Mutating a nanobody against ribonuclease VapC

An aspartate on a helix of the target, ribonuclease VapC from Haloarculaceae, marks the site where this nanobody sits, offering a negative charge beside a patch of nonpolar side chains. Every verdict on binding here, like every structure, is computed rather than measured.

Target sequence: MILDACFLIDLLEGDDAAVAKLDEISDDLLVVPTLVYTEVAVGIDPETAAGKRFEEIMDGIPLAPYDGEATRHAVDVQRDLQSRGERIGAVDAMIAGIALARGEPIVTRNAGEFARTPVRVSPY

Starting nanobody: QVQLQESGGGLVQPGGSLRLSCAASGRIPNTVASSWFRQAPGKEREFVATALRWRDLKFYADSVQGRFTVSRDNAKNTVYLQMNSLKPEDTAVYYCAIRLRLSDGRSQRYWGQGTQVTVSS

Here is the predicted structure of the unmutated complex.
Amino acid sequence: MILDACFLIDLLEGDDAAVAKLDEISDDLLVVPTLVYTEVAVGIDPETAAGKRFEEIMDGIPLAPYDGEATRHAVDVQRDLQSRGERIGAVDAMIAGIALARGEPIVTRNAGEFARTPVRVSPY
Amino acid sequence: QVQLQESGGGLVQPGGSLRLSCAASGRIPNTVASSWFRQAPGKEREFVATALRWRDLKFYADSVQGRFTVSRDNAKNTVYLQMNSLKPEDTAVYYCAIRLRLSDGRSQRYWGQGTQVTVSS
Repeated sequence: MILDACFLIDLLEGDDAAVAKLDEISDDLLVVPTLVYTEVAVGIDPETAAGKRFEEIMDGIPLAPYDGEATRHAVDVQRDLQSRGERIGAVDAMIAGIALARGEPIVTRNAGEFARTPVRVSPY
Repeated sequence: QVQLQESGGGLVQPGGSLRLSCAASGRIPNTVASSWFRQAPGKEREFVATALRWRDLKFYADSVQGRFTVSRDNAKNTVYLQMNSLKPEDTAVYYCAIRLRLSDGRSQRYWGQGTQVTVSS
């Protein structure tokens, strides 16, 4: 299960739907894309309680790299969407590439962003 | 229908301590998360603390970190909030919220009625 930025942010804020989803998927292998880690972490002061919560969550979750295979998938996804005038955000295309390289669904509140991609979505 | 009842609120001097309890009535399946929120007059309800079943993690708002502790007694189906070193800024109605996994696989969130905490000299 690939966790996106909105899911991590919602978890940090104690969002009811995110908490419920986490319990549902608790027995699955959870991973966070390196890109998502960066996106979330830059918005958090590490010396606050929120920063400490983020560190505690991530300590148990491996990072998924944006490697060569993920890159090829991301290029294919965005080229296909661009040919139809349906281009998505660059980071979302990269996350989709990671998910396709791993054959894993994305946990997201923003199912619409990925709906036009081959990526499986596990919404919350 | 699960019903939640908070207790343990009251009037306390600055620097004092209180322990809030949240008891669930009825049949309680697995608790997914137990949370405390608070609302001061004229302010929005704000997050205080959460205890997650996932890896037994506990999260606290910055304003209460190190002073408040959330815990659960599974045998009593009760959630606690231990509040130490209380400040006048902690004055609010405190609400318990519990998310349960139901037998049909759905999960649902329940709210308590609230208990008043007043910190005043």

Numbering runs sequentially along each chain and follows no antibody scheme. The aspartate is the target's Asp23, which initially meets the binder's Val32 in CDR1, Arg53 in CDR2 and Arg101 in CDR3. Each candidate is made from the working design, the best so far, and compared with it.

Is the R99I candidate expected to keep, gain or lose binding to the target? It is likely to gain a great deal, and it becomes the working design. The binder's Arg99, in CDR3, forms a salt bridge with target Asp16 and rests against target Ala20. Isoleucine simply packs against Asp16. Elsewhere, binder Val32 picks up Ala20, while binder Asp62 loses a hydrogen bond to the backbone of target Ala50. A compact nonpolar side chain seems to suit this spot better than a long charged one, even at the cost of a salt bridge.

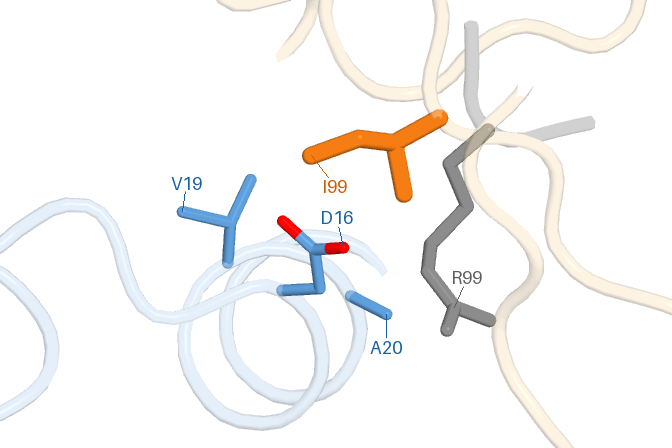
R99I is shown near target Asp16, Val19 and Ala20, with the old side chain gray, the new one orange and target residues blue. In every panel, a dashed line is a polar contact in that particular model; the text goes by what most predictions agree on, which may be fewer bonds.

How, does W54L change binding? It severely erodes predicted binding, so Trp54 stays. This CDR2 tryptophan lies against the target's Leu22, Ser26, Ile57 and Ile61, a mostly nonpolar patch. With leucine, the binder cannot be placed reliably, so there are no new contacts to read. Leucine is probably too small to replace the broad indole ring.

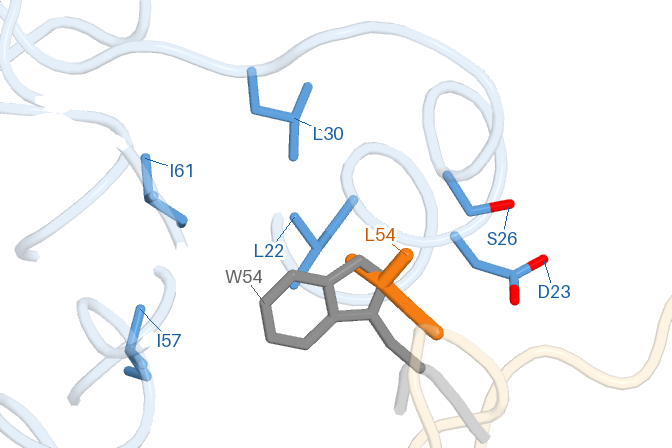
W54L is shown with target Leu22, Ser26, Leu30, Ile57 and Ile61.

Is F59Y one to keep or toss? Either would do, since predicted binding is about the same, and the working design retains Phe59. In CDR2, this ring touches the target's Arg53 and Ile57, whereas tyrosine holds on to only the former. The added hydroxyl brings no evident advantage.

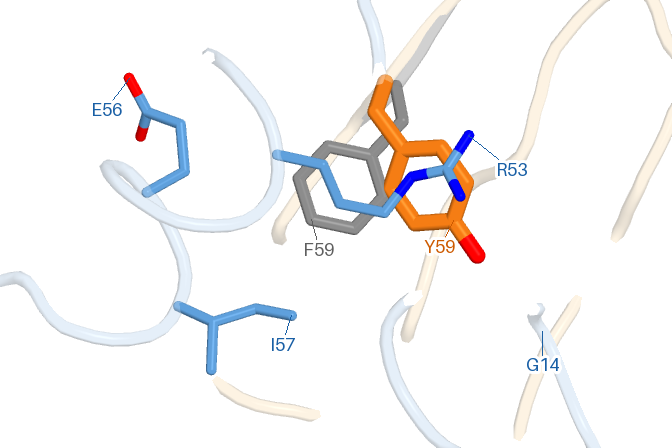
F59Y appears beside target Arg53, Glu56 and Ile57.

How does R109T alter the way the binder recognises the target? Modelled recognition worsens, and the mutation is dropped. Arg109 in CDR3 makes a salt bridge with target Asp16, which threonine replaces with a hydrogen bond. Binder Val32 and Ile99 both gain contact with target Val19, while Val32 leaves target Ala20. A neutral hydroxyl appears to be a poor substitute for a positive charge opposite this carboxylate.

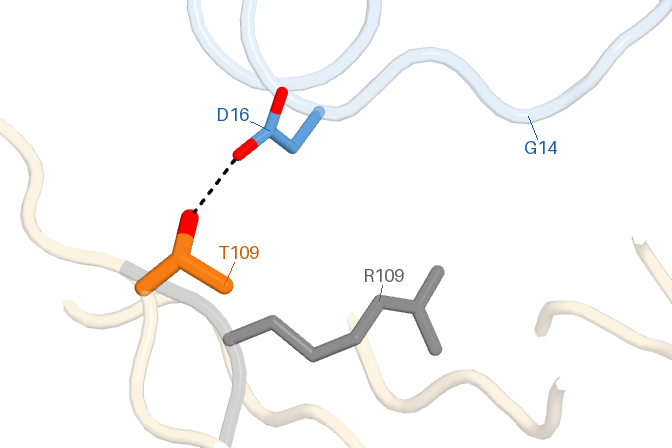
R109T is drawn with target Gly14 and Asp16.

Should R53S be expected to keep, gain or lose binding? It is likely to lose binding, and it is set aside. The binder's Arg53 reaches from CDR2 to pair its charge with target Asp23, which the short serine only grazes. Binder Val32 gains contact with target Val19, but this apparently does not make up for the salt bridge.

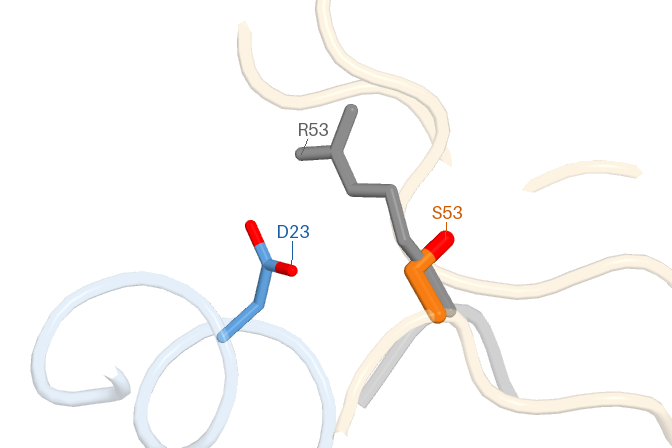
The binder mutation R53S is shown with target Asp23.

What, briefly, does R53Y do to binding? It weakens predicted binding, so the binder keeps Arg53. Tyrosine forms no lasting contact with the target in place of the salt bridge to Asp23, although binder Val32 again reaches target Val19. With both a small and a large neutral residue falling short, charge is the likely requirement here.

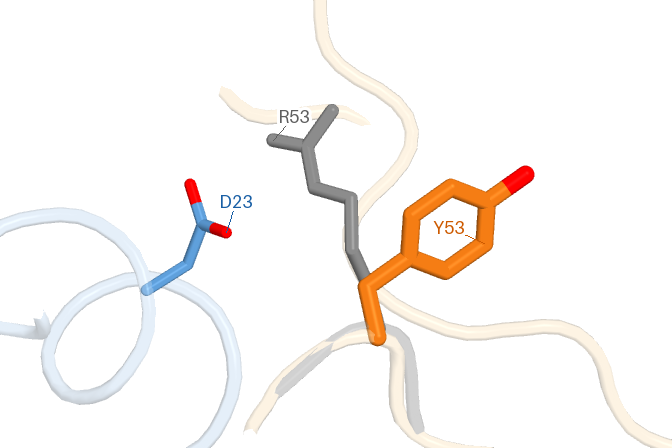
The binder mutation R53Y is drawn alongside target Asp23.

For binding, is R101I a keep or a toss? Toss it, as computed binding worsens. Arg101 in CDR3 forms salt bridges with target Asp23 and Glu24, leans on Glu24 and donates a hydrogen bond to the backbone of target Ala20. Isoleucine merely rests against Ala20. Its hydrocarbon side chain cannot reproduce the polar interactions, which probably explains the loss.

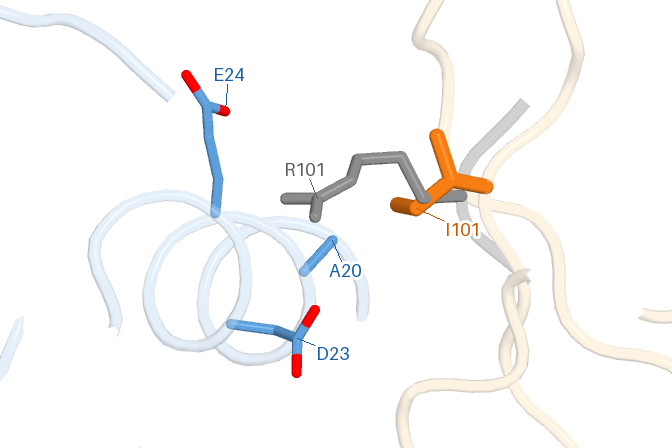
R101I is shown with target Ala20, Asp23 and Glu24.

What happens to recognition of the target with R109D? It is predicted to worsen sharply, and Arg109 stays. The salt bridge from CDR3 to target Asp16 gives way to a complex with no dependable arrangement. Repulsion between the aspartates is a plausible cause, and it fits the order at this position: positive arginine first, neutral threonine next and negative aspartate last.

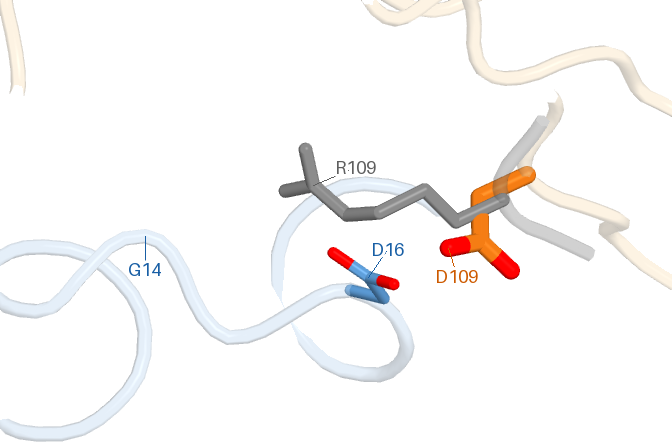
R109D is laid onto the earlier design's pose, near target Gly14 and Asp16.

Would the I99K candidate be expected to keep, gain or lose binding? It is likely to lose heavily, so Ile99 remains. Isoleucine in CDR3 sits against target Asp16, while the lysine candidate yields no trustworthy placement. Lysine and arginine both fare far worse than isoleucine here, perhaps because the cost of drawing a charge out of water outweighs any pairing with Asp16.

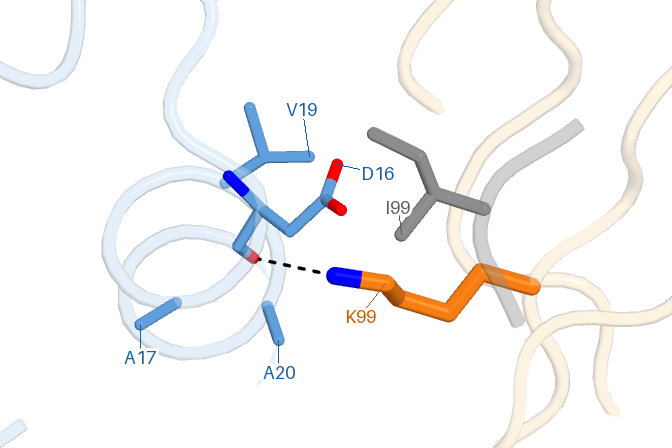
I99K appears with target Asp16, Ala17, Val19 and Ala20.

In short, how does V32I change binding? It boosts predicted binding and joins R99I in the working design. Valine and isoleucine at this CDR1 position both touch target Ala20 and Asp23, and binder Arg101 stops packing against target Glu24. The extra carbon may fill the space more snugly, but the contacts alone do not explain the gain.

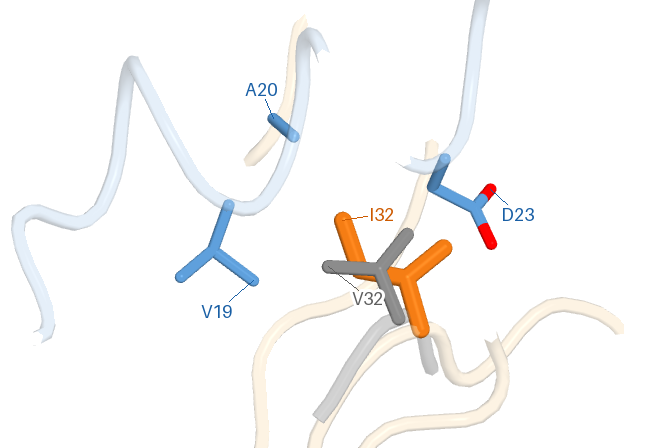
V32I is shown beside target Val19, Ala20 and Asp23.

Should R55M be kept or tossed? Toss it, because modelled binding is far worse. Arg55 in CDR2 hydrogen bonds to the backbone of target Asp59, in a loop, whereas methionine lies against neighbouring Gly60. Backbone carbonyls welcome hydrogen bond donors, and the lack of one on methionine's side chain is the likely trouble.

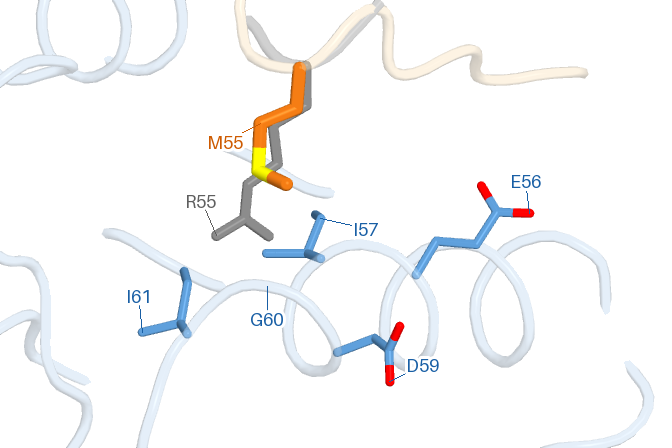
R55M is drawn with target Glu56, Ile57, Asp59, Gly60 and Ile61.

How does R101A affect the binder's recognition of the target? Predicted recognition becomes much worse, and the candidate is discarded. In the working design, Arg101 bonds to the backbone of target Ala20 and forms a salt bridge with target Asp23. Alanine has no consistent contact at all. It lacks even the packing that isoleucine offers, which may account for the steeper fall.

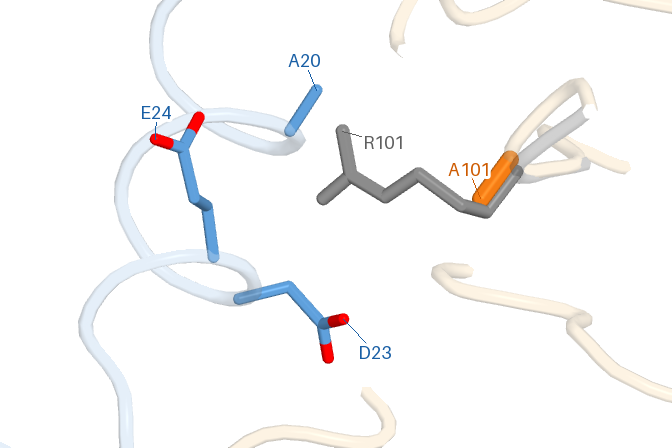
R101A appears near target Ala20, Asp23 and Glu24.

Is L52W expected to keep, gain or lose binding? It is likely to gain, and it enters the working design alongside V32I/R99I. Leu52 in CDR2 only brushes target Val19. Tryptophan spreads across the target's Leu11, Val19, Leu22 and Ile57, and binder Arg55 gains a hydrogen bond to the backbone of that isoleucine. The larger ring seems to cover a hydrophobic surface that leucine leaves mostly unused.

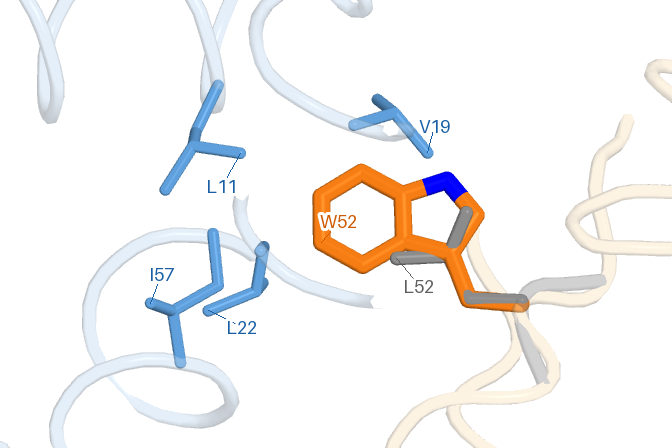
L52W is shown with target Leu11, Val19, Leu22 and Ile57.

Put briefly, what does I32M do to binding? It erodes predicted binding, so Ile32 stays. This CDR1 isoleucine now touches target Val19, Ala20 and Asp23, and methionine loses Val19. Binder Arg101 also switches its salt bridge from target Asp23 to Glu24, and binder Leu57 parts from target Glu56. A flexible, unbranched chain may fit less well and unsettle the surrounding contacts.

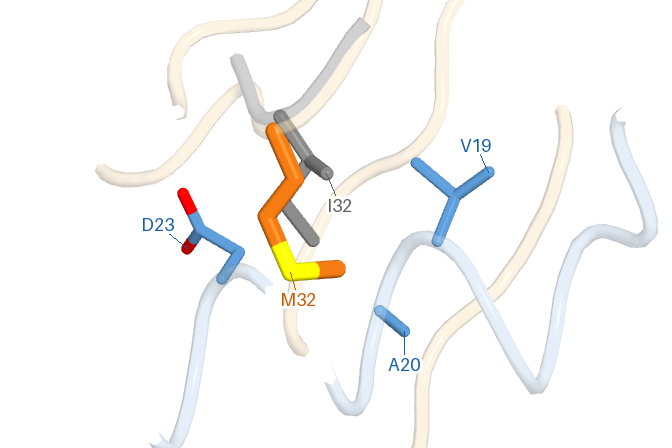
I32M is drawn beside target Val19, Ala20 and Asp23.

Is R101M one to keep or toss? Toss it, since predicted binding worsens. Methionine rests on target Ala20 but gives up arginine's hydrogen bond there and its salt bridge to target Asp23. In the binder's framework, Asp62 also loses its hydrogen bond and packing with target Ala49. Length alone apparently cannot stand in for arginine's charged tip.

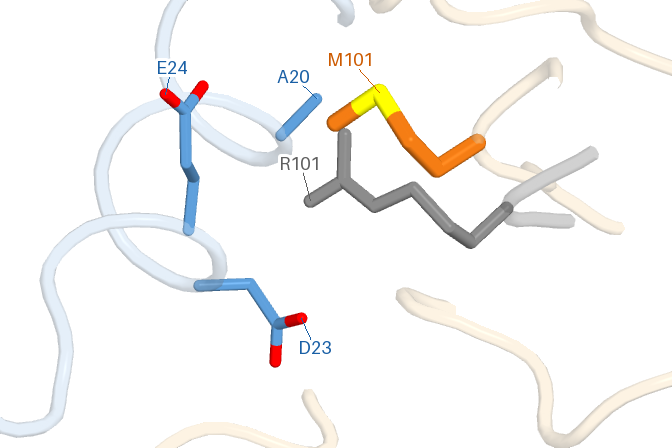
R101M is shown near target Ala20, Asp23 and Glu24.

The best design overall is V32I/L52W/R99I, which has a confidently modelled interface and is predicted to bind far better than the starting nanobody.

Final sequence: QVQLQESGGGLVQPGGSLRLSCAASGRIPNTIASSWFRQAPGKEREFVATAWRWRDLKFYADSVQGRFTVSRDNAKNTVYLQMNSLKPEDTAVYYCAIILRLSDGRSQRYWGQGTQVTVSS

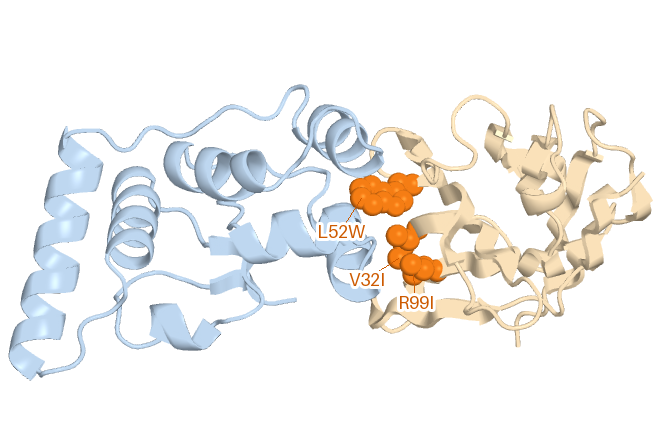
The whole final complex is shown with the target pale blue, the binder pale orange and the V32I/L52W/R99I side chains as orange spheres.

Against this target, the predictions favor broad nonpolar packing combined with well-placed arginines. Tryptophans at binder positions 52 and 54 cover the patch around target Leu22 and Ile57. Isoleucines at binder positions 32 and 99 suit the helix bearing target Asp16, Ala20 and Asp23, while binder position 59 accepts phenylalanine or tyrosine. The binder's Arg53 and Arg101 pair with target Asp23, its Arg109 pairs with target Asp16, and its Arg55 donates hydrogen bonds to the target backbone at Glu56, Ile57 and Asp59.

The predictions argue against replacing those arginines with neutral residues, placing an acid at binder position 109, shrinking either tryptophan to leucine or using methionine at position 32. They also disfavor arginine or lysine at binder position 99, so a nearby acid on the target does not always call for a positive charge.